# A nanobody against a bacterial translation initiation factor

The target was a bacterial translation initiation factor, or possibly one domain of it. The site lay across two helical stretches and their adjoining loops, where leucines sit among charged and polar side chains.

Target sequence: MVRVGLESKGRGGKKVSVITGLPLSDTEFDTLTTKLKRTCGTGGTHKDGQIEIQGDHREKLMAELQKLGYKPKKTGG

Starting nanobody (VHH), numbered sequentially rather than by an antibody scheme: DVQLVESGGGSVQAGGSLRLSCAASGRTSSIKVMAWFRQAPGKEREFVVAIRLFFESASYADSVKGRFTISVDNAKDTVYLQMNSLKPEDTAVYYCAASKLIYLTGQPYDYWGLGTQVTVSS

The predicted pose of the binder on its target:
């Protein structure tokens, strides 16, 4: 199950969009993370099978994952 | 909709090579995964390889790793299967398949070709 959620990180409460449930190789994570950072116009990274994108971009991320052929669900909030 | 046409099948001696092609036509932008399956007489159809087009990444059945290589041309409407070091047990009808979803396992494939025969003699 691919999920798109929102987390607050750090003392400033910065918003981070988090994608979980992606069964990808490390190289595939690199490729997808780069694409999603470009789509959202912000920074991001992947670690421990999750992608993090700076800011609240859940709607853009949902749309992009659907275009790629996933069936994501929005979570969190 | 989407049509898949395989070609390149034939007869070859063990140790030889063949290159299969699968040309997709129609609404090909909806295709996210292309795959090869094969079916030998009296056996169930088995997975050979799939490639996720966005990632250009492939997943192979253990029985063909190191011998078979899938590739995609620049237009991404055609995939190829280079089959090297062929063995008699590779004898089968090879089917091209395509999916609108990008999941690797547990998904049904939406489109199927009619198949191409590969025969490997000892």

Every structure and every effect on binding described here was computed, not measured. Each mutant was made from the current lead, initially the starting nanobody, and compared with it.

## The CDR2 phenylalanines and their flanking contacts

The first mutant combined Phe54→Ile and Phe55→Ile in CDR2. Phe54 had rested against the target's Thr31, Leu32, Lys35 and Leu68, and Phe55 against its Leu24, Glu28, Thr31 and Leu32. The mutant came out far behind in the prediction and could not be placed reliably on the target. Isoleucine is hydrophobic, but its short, branched side chain probably could not cover this surface as a flat ring did.

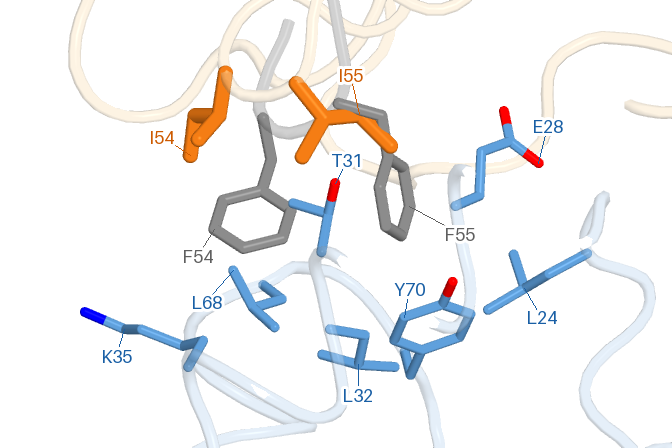
Phe54→Ile and Phe55→Ile laid onto the earlier pose near target Leu24, Leu32 and Leu68, with old side chains gray, new ones orange and target residues blue. Here and below, any dashes link polar atoms that lie close in one sampled model; a bond that most other predictions lack is treated as absent in the text.

Next came Phe54→Leu with Lys32→Gly in CDR1, where the lysine had hydrogen-bonded to the backbone of target Lys67 and leaned on Leu68. This pair was predicted to diminish binding severely, and no dependable pose emerged. Both old side chains had touched target Leu68, so either loss, or both, may have loosened that side of the interface.

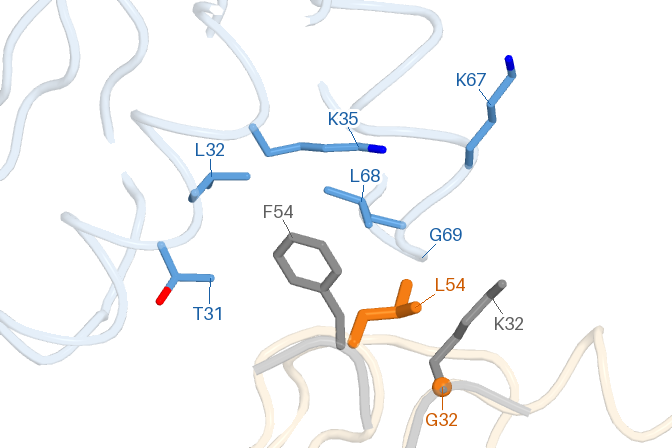
Lys32→Gly and Phe54→Leu laid onto the earlier pose, with target Leu32, Lys67 and Leu68.

Lys32→Arg was then paired with Leu101→Gly, at a CDR3 position that had lain against target Lys71. The mutant scored below the current lead. Arginine kept the lysine's contacts and also reached target Gly69, but glycine held nothing. The binder's Ile102 lost its backbone hydrogen bond to target Gly69, and its Tyr103 let go of target Tyr70 and Lys71. A more flexible CDR3 is a plausible cause, though neither replacement was tested alone.

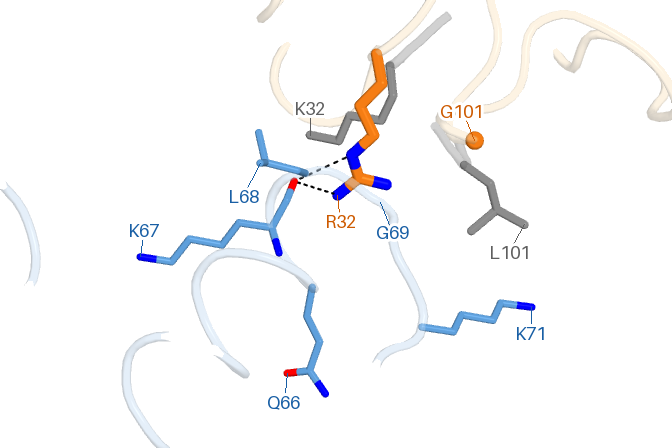
Lys32→Arg and Leu101→Gly beside target Lys67, Leu68, Gly69 and Lys71.

Phe55→Met changed only the ring beside target Leu24 and Leu32. It was predicted to be very harmful, leaving no convincing complex. Hydrophobicity alone was apparently not enough here, and the ring's breadth and rigidity probably mattered too.

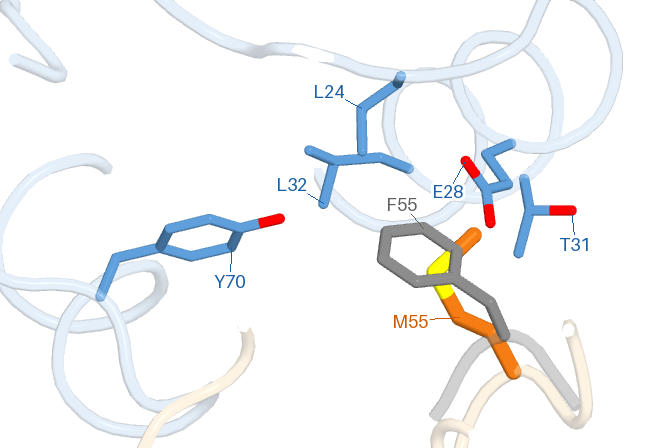
Phe55→Met laid onto the earlier pose, with target Leu24, Glu28, Thr31 and Leu32.

Another mutant joined Phe54→Met, over target Leu32 and Leu68, to Tyr103→Leu in CDR3. The tyrosine had lain against target Tyr70 and hydrogen-bonded to the backbone of Lys71. The pair scored far below the current lead, and its placement was uncertain. Losing the Phe54 ring may have been responsible, but the tyrosine's contacts were removed along with it.

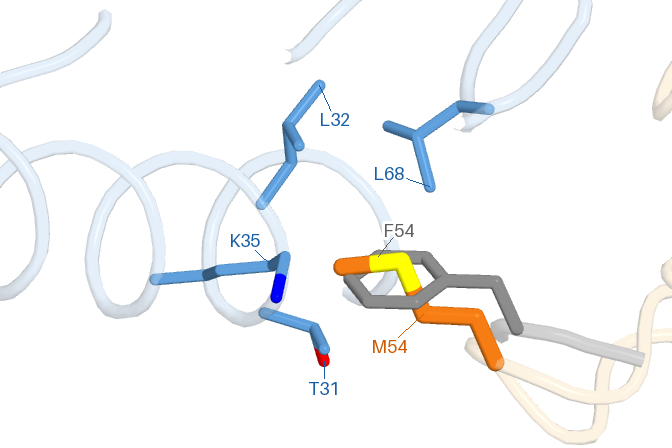
Phe54→Met near target Thr31, Leu32, Lys35 and Leu68.

## CDR3 along the target's Gly69–Lys71 loop

Tyr103→Phe removed just the hydroxyl from the residue touching target Tyr70 and Lys71. It came out behind in the prediction. The ring stayed against Tyr70, but the hydrogen bond to the Lys71 backbone disappeared, suggesting that this bond was useful at that stage.

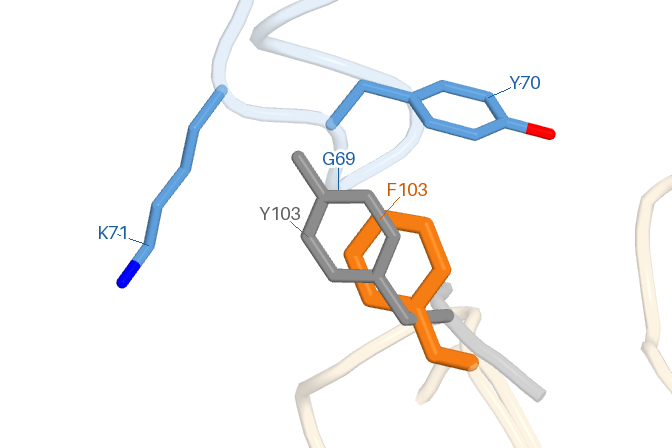
Tyr103→Phe beside target Gly69, Tyr70 and Lys71.

Ile102→Met altered a residue that nestled against target Leu68, Gly69 and Tyr70 and made a backbone-to-backbone hydrogen bond with Gly69. The replacement was predicted to boost binding, and the mutant became the current lead. Methionine kept the same partners and the same bond, so the contacts did not explain the gain. Its longer, unbranched chain may simply have settled better against the loop.

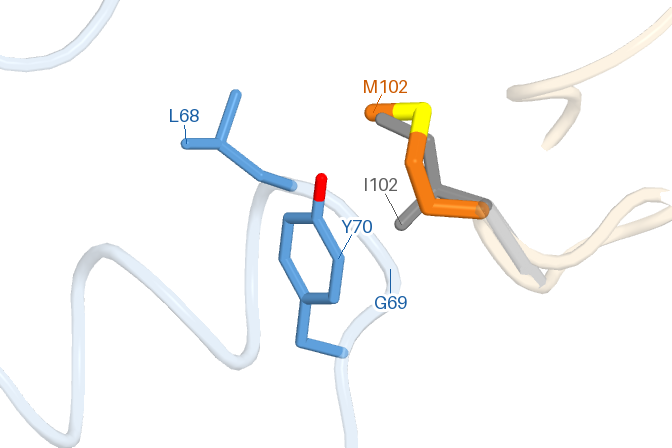
Ile102→Met against target Leu68, Gly69 and Tyr70.

Next door, Leu101→Tyr put a ring where leucine had met target Lys71. This was predicted to be harmless but no help, and was not kept. Tyrosine also lay against Lys71, whose long aliphatic stem could presumably accommodate either side chain.

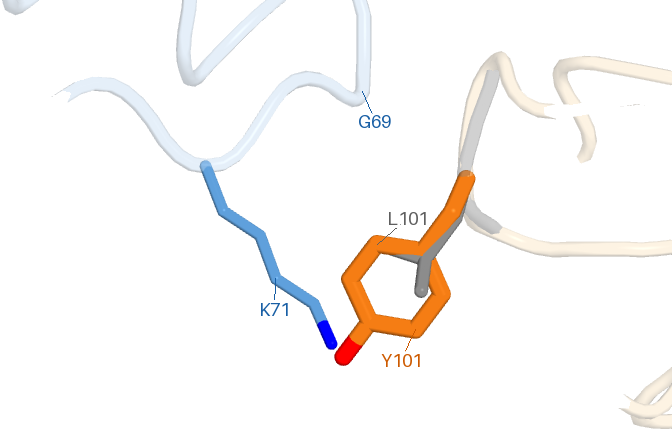
Leu101→Tyr with target Gly69 and Lys71.

Lys32→Gly was next combined with Gln107→Glu in CDR3. The lysine by now touched target Gly69 as well as Lys67 and Leu68, whereas the glutamine only grazed Lys71. The prediction put this mutant far behind, without a trustworthy pose. Both mutants carrying Gly32 had now scored far below their parents, which pointed toward the lysine's contacts, although each carried a second replacement.

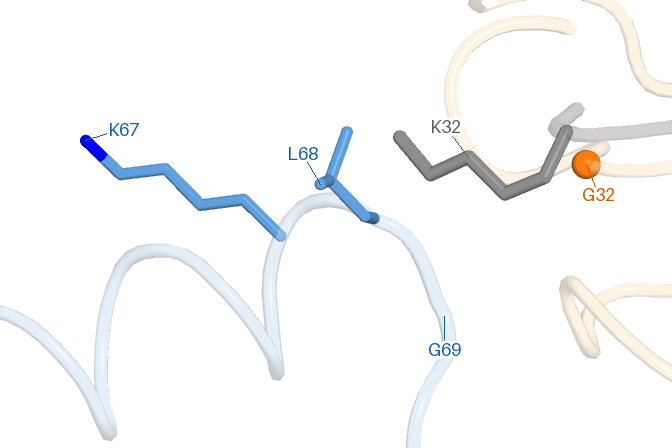
Lys32→Gly near target Lys67, Leu68 and Gly69.

Leu104→Gln changed a CDR3 residue that had no lasting contact with the target. It scored above the current lead and took its place. Glutamine made no stable contact in this model either, and the binder's Tyr103 lost its hydrogen bond to target Lys71. The contacts therefore gave no reason for the gain, though a polar side chain may have suited an exposed position.

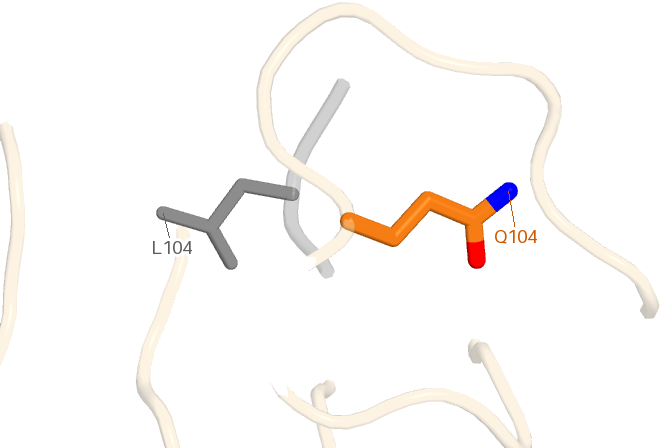
Leu104→Gln, with no target residue close enough to be drawn.

Lys100→Arg exchanged one positive side chain for another at a binder position that just brushed target Gly69. The mutant scored level with the current lead and was set aside. Arginine brushed Gly69 just as lightly, so there was probably little to gain or lose.

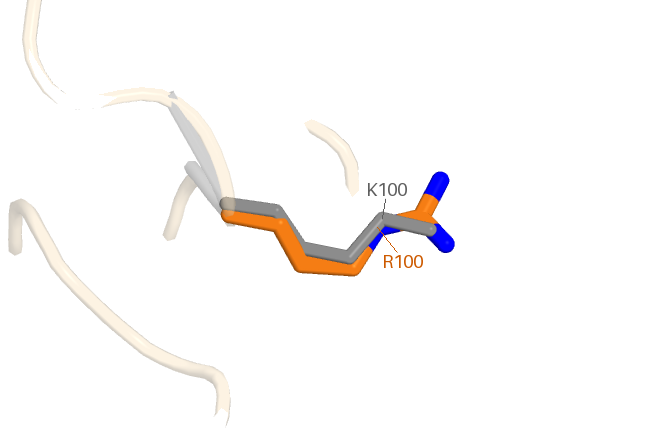
Lys100→Arg, with no target residue near enough to be shown.

## The helical face and the CDR3 edge

Back in CDR2, Phe55→Asn put a small amide in place of the ring covering target Leu24, Glu28, Thr31 and Leu32. Predicted binding was greatly diminished, and no reliable pose was found. Asparagine was probably both too short and too polar to cover the leucines.

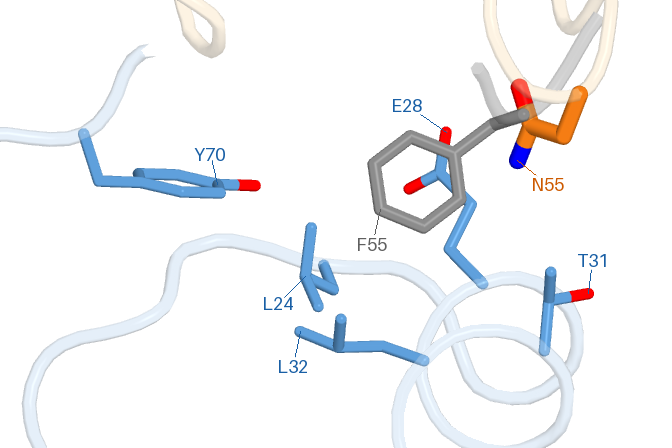
Phe55→Asn laid onto the earlier pose, with target Leu24, Glu28, Thr31 and Leu32.

Tyr103→Phe was tried again, now in a lead whose tyrosine touched only target Tyr70. This time it was predicted to be harmless, and the current lead stayed as it was. Phenylalanine made no persistent contact. With the bond to target Lys71 already gone, the hydroxyl presumably had little left to contribute, a reminder that the same replacement can fare differently in different backgrounds.

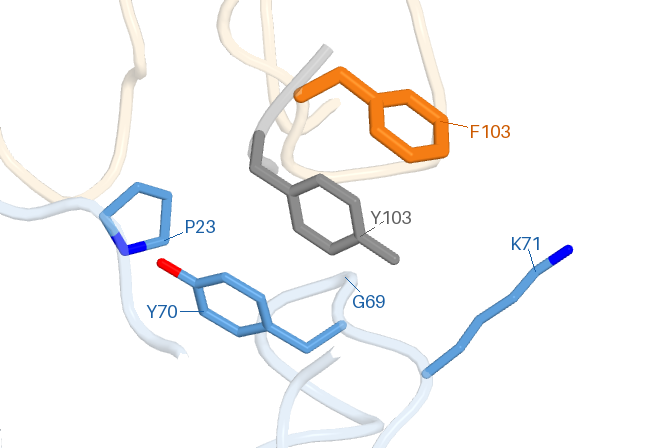
Tyr103→Phe with target Pro23, Gly69, Tyr70 and Lys71.

Phe55→His offered a smaller, polar ring to the patch around target Leu24 and Leu32. It scored far below the current lead. Histidine touched target Glu28 and hydrogen-bonded to Thr31 and Tyr70, and the binder's Arg52 gained a bond to the backbone of target Pro23. Contact with both leucines was lost, however, and the new polar bonds apparently could not make up for that burial.

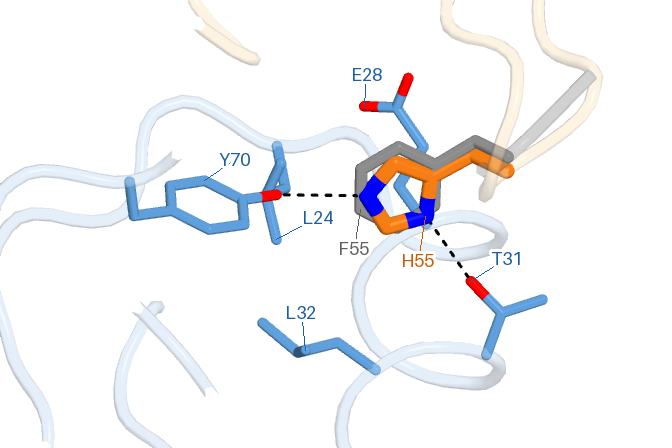
Phe55→His among target Leu24, Glu28, Thr31, Leu32 and Tyr70.

Tyr103→Thr removed the ring that leaned on target Tyr70. The mutant came out about even in the prediction and was not carried forward. Threonine did not engage the target, which suggested that the remaining ring contact was dispensable.

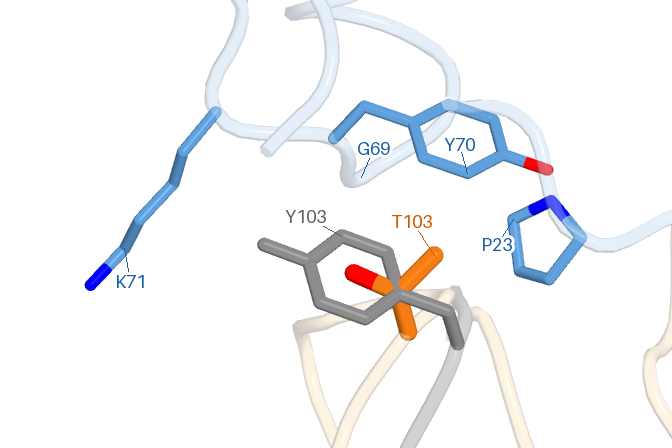
Tyr103→Thr with target Pro23, Gly69, Tyr70 and Lys71.

Tyr103→Leu was then paired with Gln107→Gly. The tyrosine had touched target Tyr70, while the glutamine by then had no regular partner. Together they were predicted to be helpful, and both were kept. Neither new residue held a contact with the target, so the gain may have reflected a change in the shape of CDR3, and it could not be assigned to either replacement.

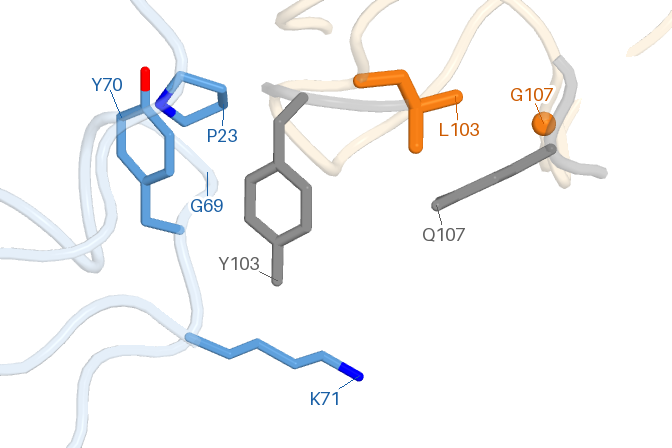
Tyr103→Leu and Gln107→Gly with target Pro23, Gly69, Tyr70 and Lys71.

## The assembled interface

That mutant was the best design overall, carrying Ile102→Met, Tyr103→Leu, Leu104→Gln and Gln107→Gly. It came out far ahead of the starting nanobody in the prediction, with a confidently modelled interface. Its Gln104 lay against target Pro23 and hydrogen-bonded to that residue's backbone, contacts not seen when the glutamine was introduced.

Final sequence: DVQLVESGGGSVQAGGSLRLSCAASGRTSSIKVMAWFRQAPGKEREFVVAIRLFFESASYADSVKGRFTISVDNAKDTVYLQMNSLKPEDTAVYYCAASKLMLQTGGPYDYWGLGTQVTVSS

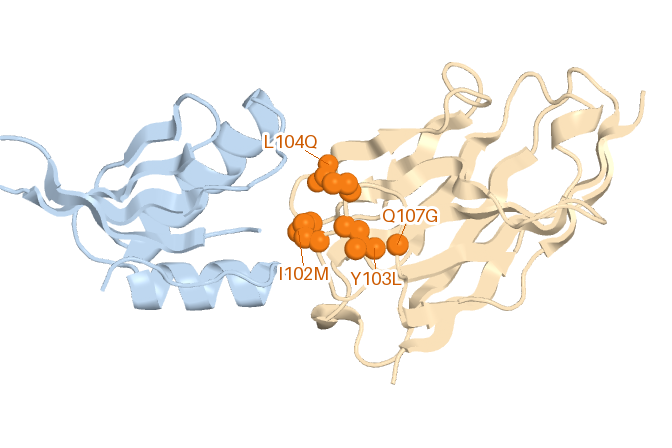
The whole final complex, with the target pale blue, the binder pale orange and side chains that differ from the start as orange spheres.

## What this target wants

The predictions favored large, nonpolar rings at binder positions 54 and 55, covering target Leu24, Thr31, Leu32 and Leu68. The evidence was firmest for Phe55, where methionine, asparagine and histidine were each predicted to be very harmful alone. Phe54 was only ever replaced in combination. Beside the rings, the binder's Arg52 formed a salt bridge and its Ser57 a hydrogen bond with target Glu28, though neither was varied.

Along the target's Lys67–Lys71 stretch, the predictions favored keeping the binder's Lys32 within reach of the Lys67 backbone, a substantial side chain such as leucine or tyrosine at 101, and methionine at 102 with its backbone bond to Gly69. Glutamine was preferred to leucine at 104. Position 103 became tolerant once its hydrogen bond was gone, and did best as leucine alongside Gly107.

The changes to avoid, on these predictions, were aliphatic or polar stand-ins for the CDR2 rings and, less certainly, glycine at 32 or 101. All the predicted gains came from adjusting CDR3 while CDR1 and CDR2 stayed intact.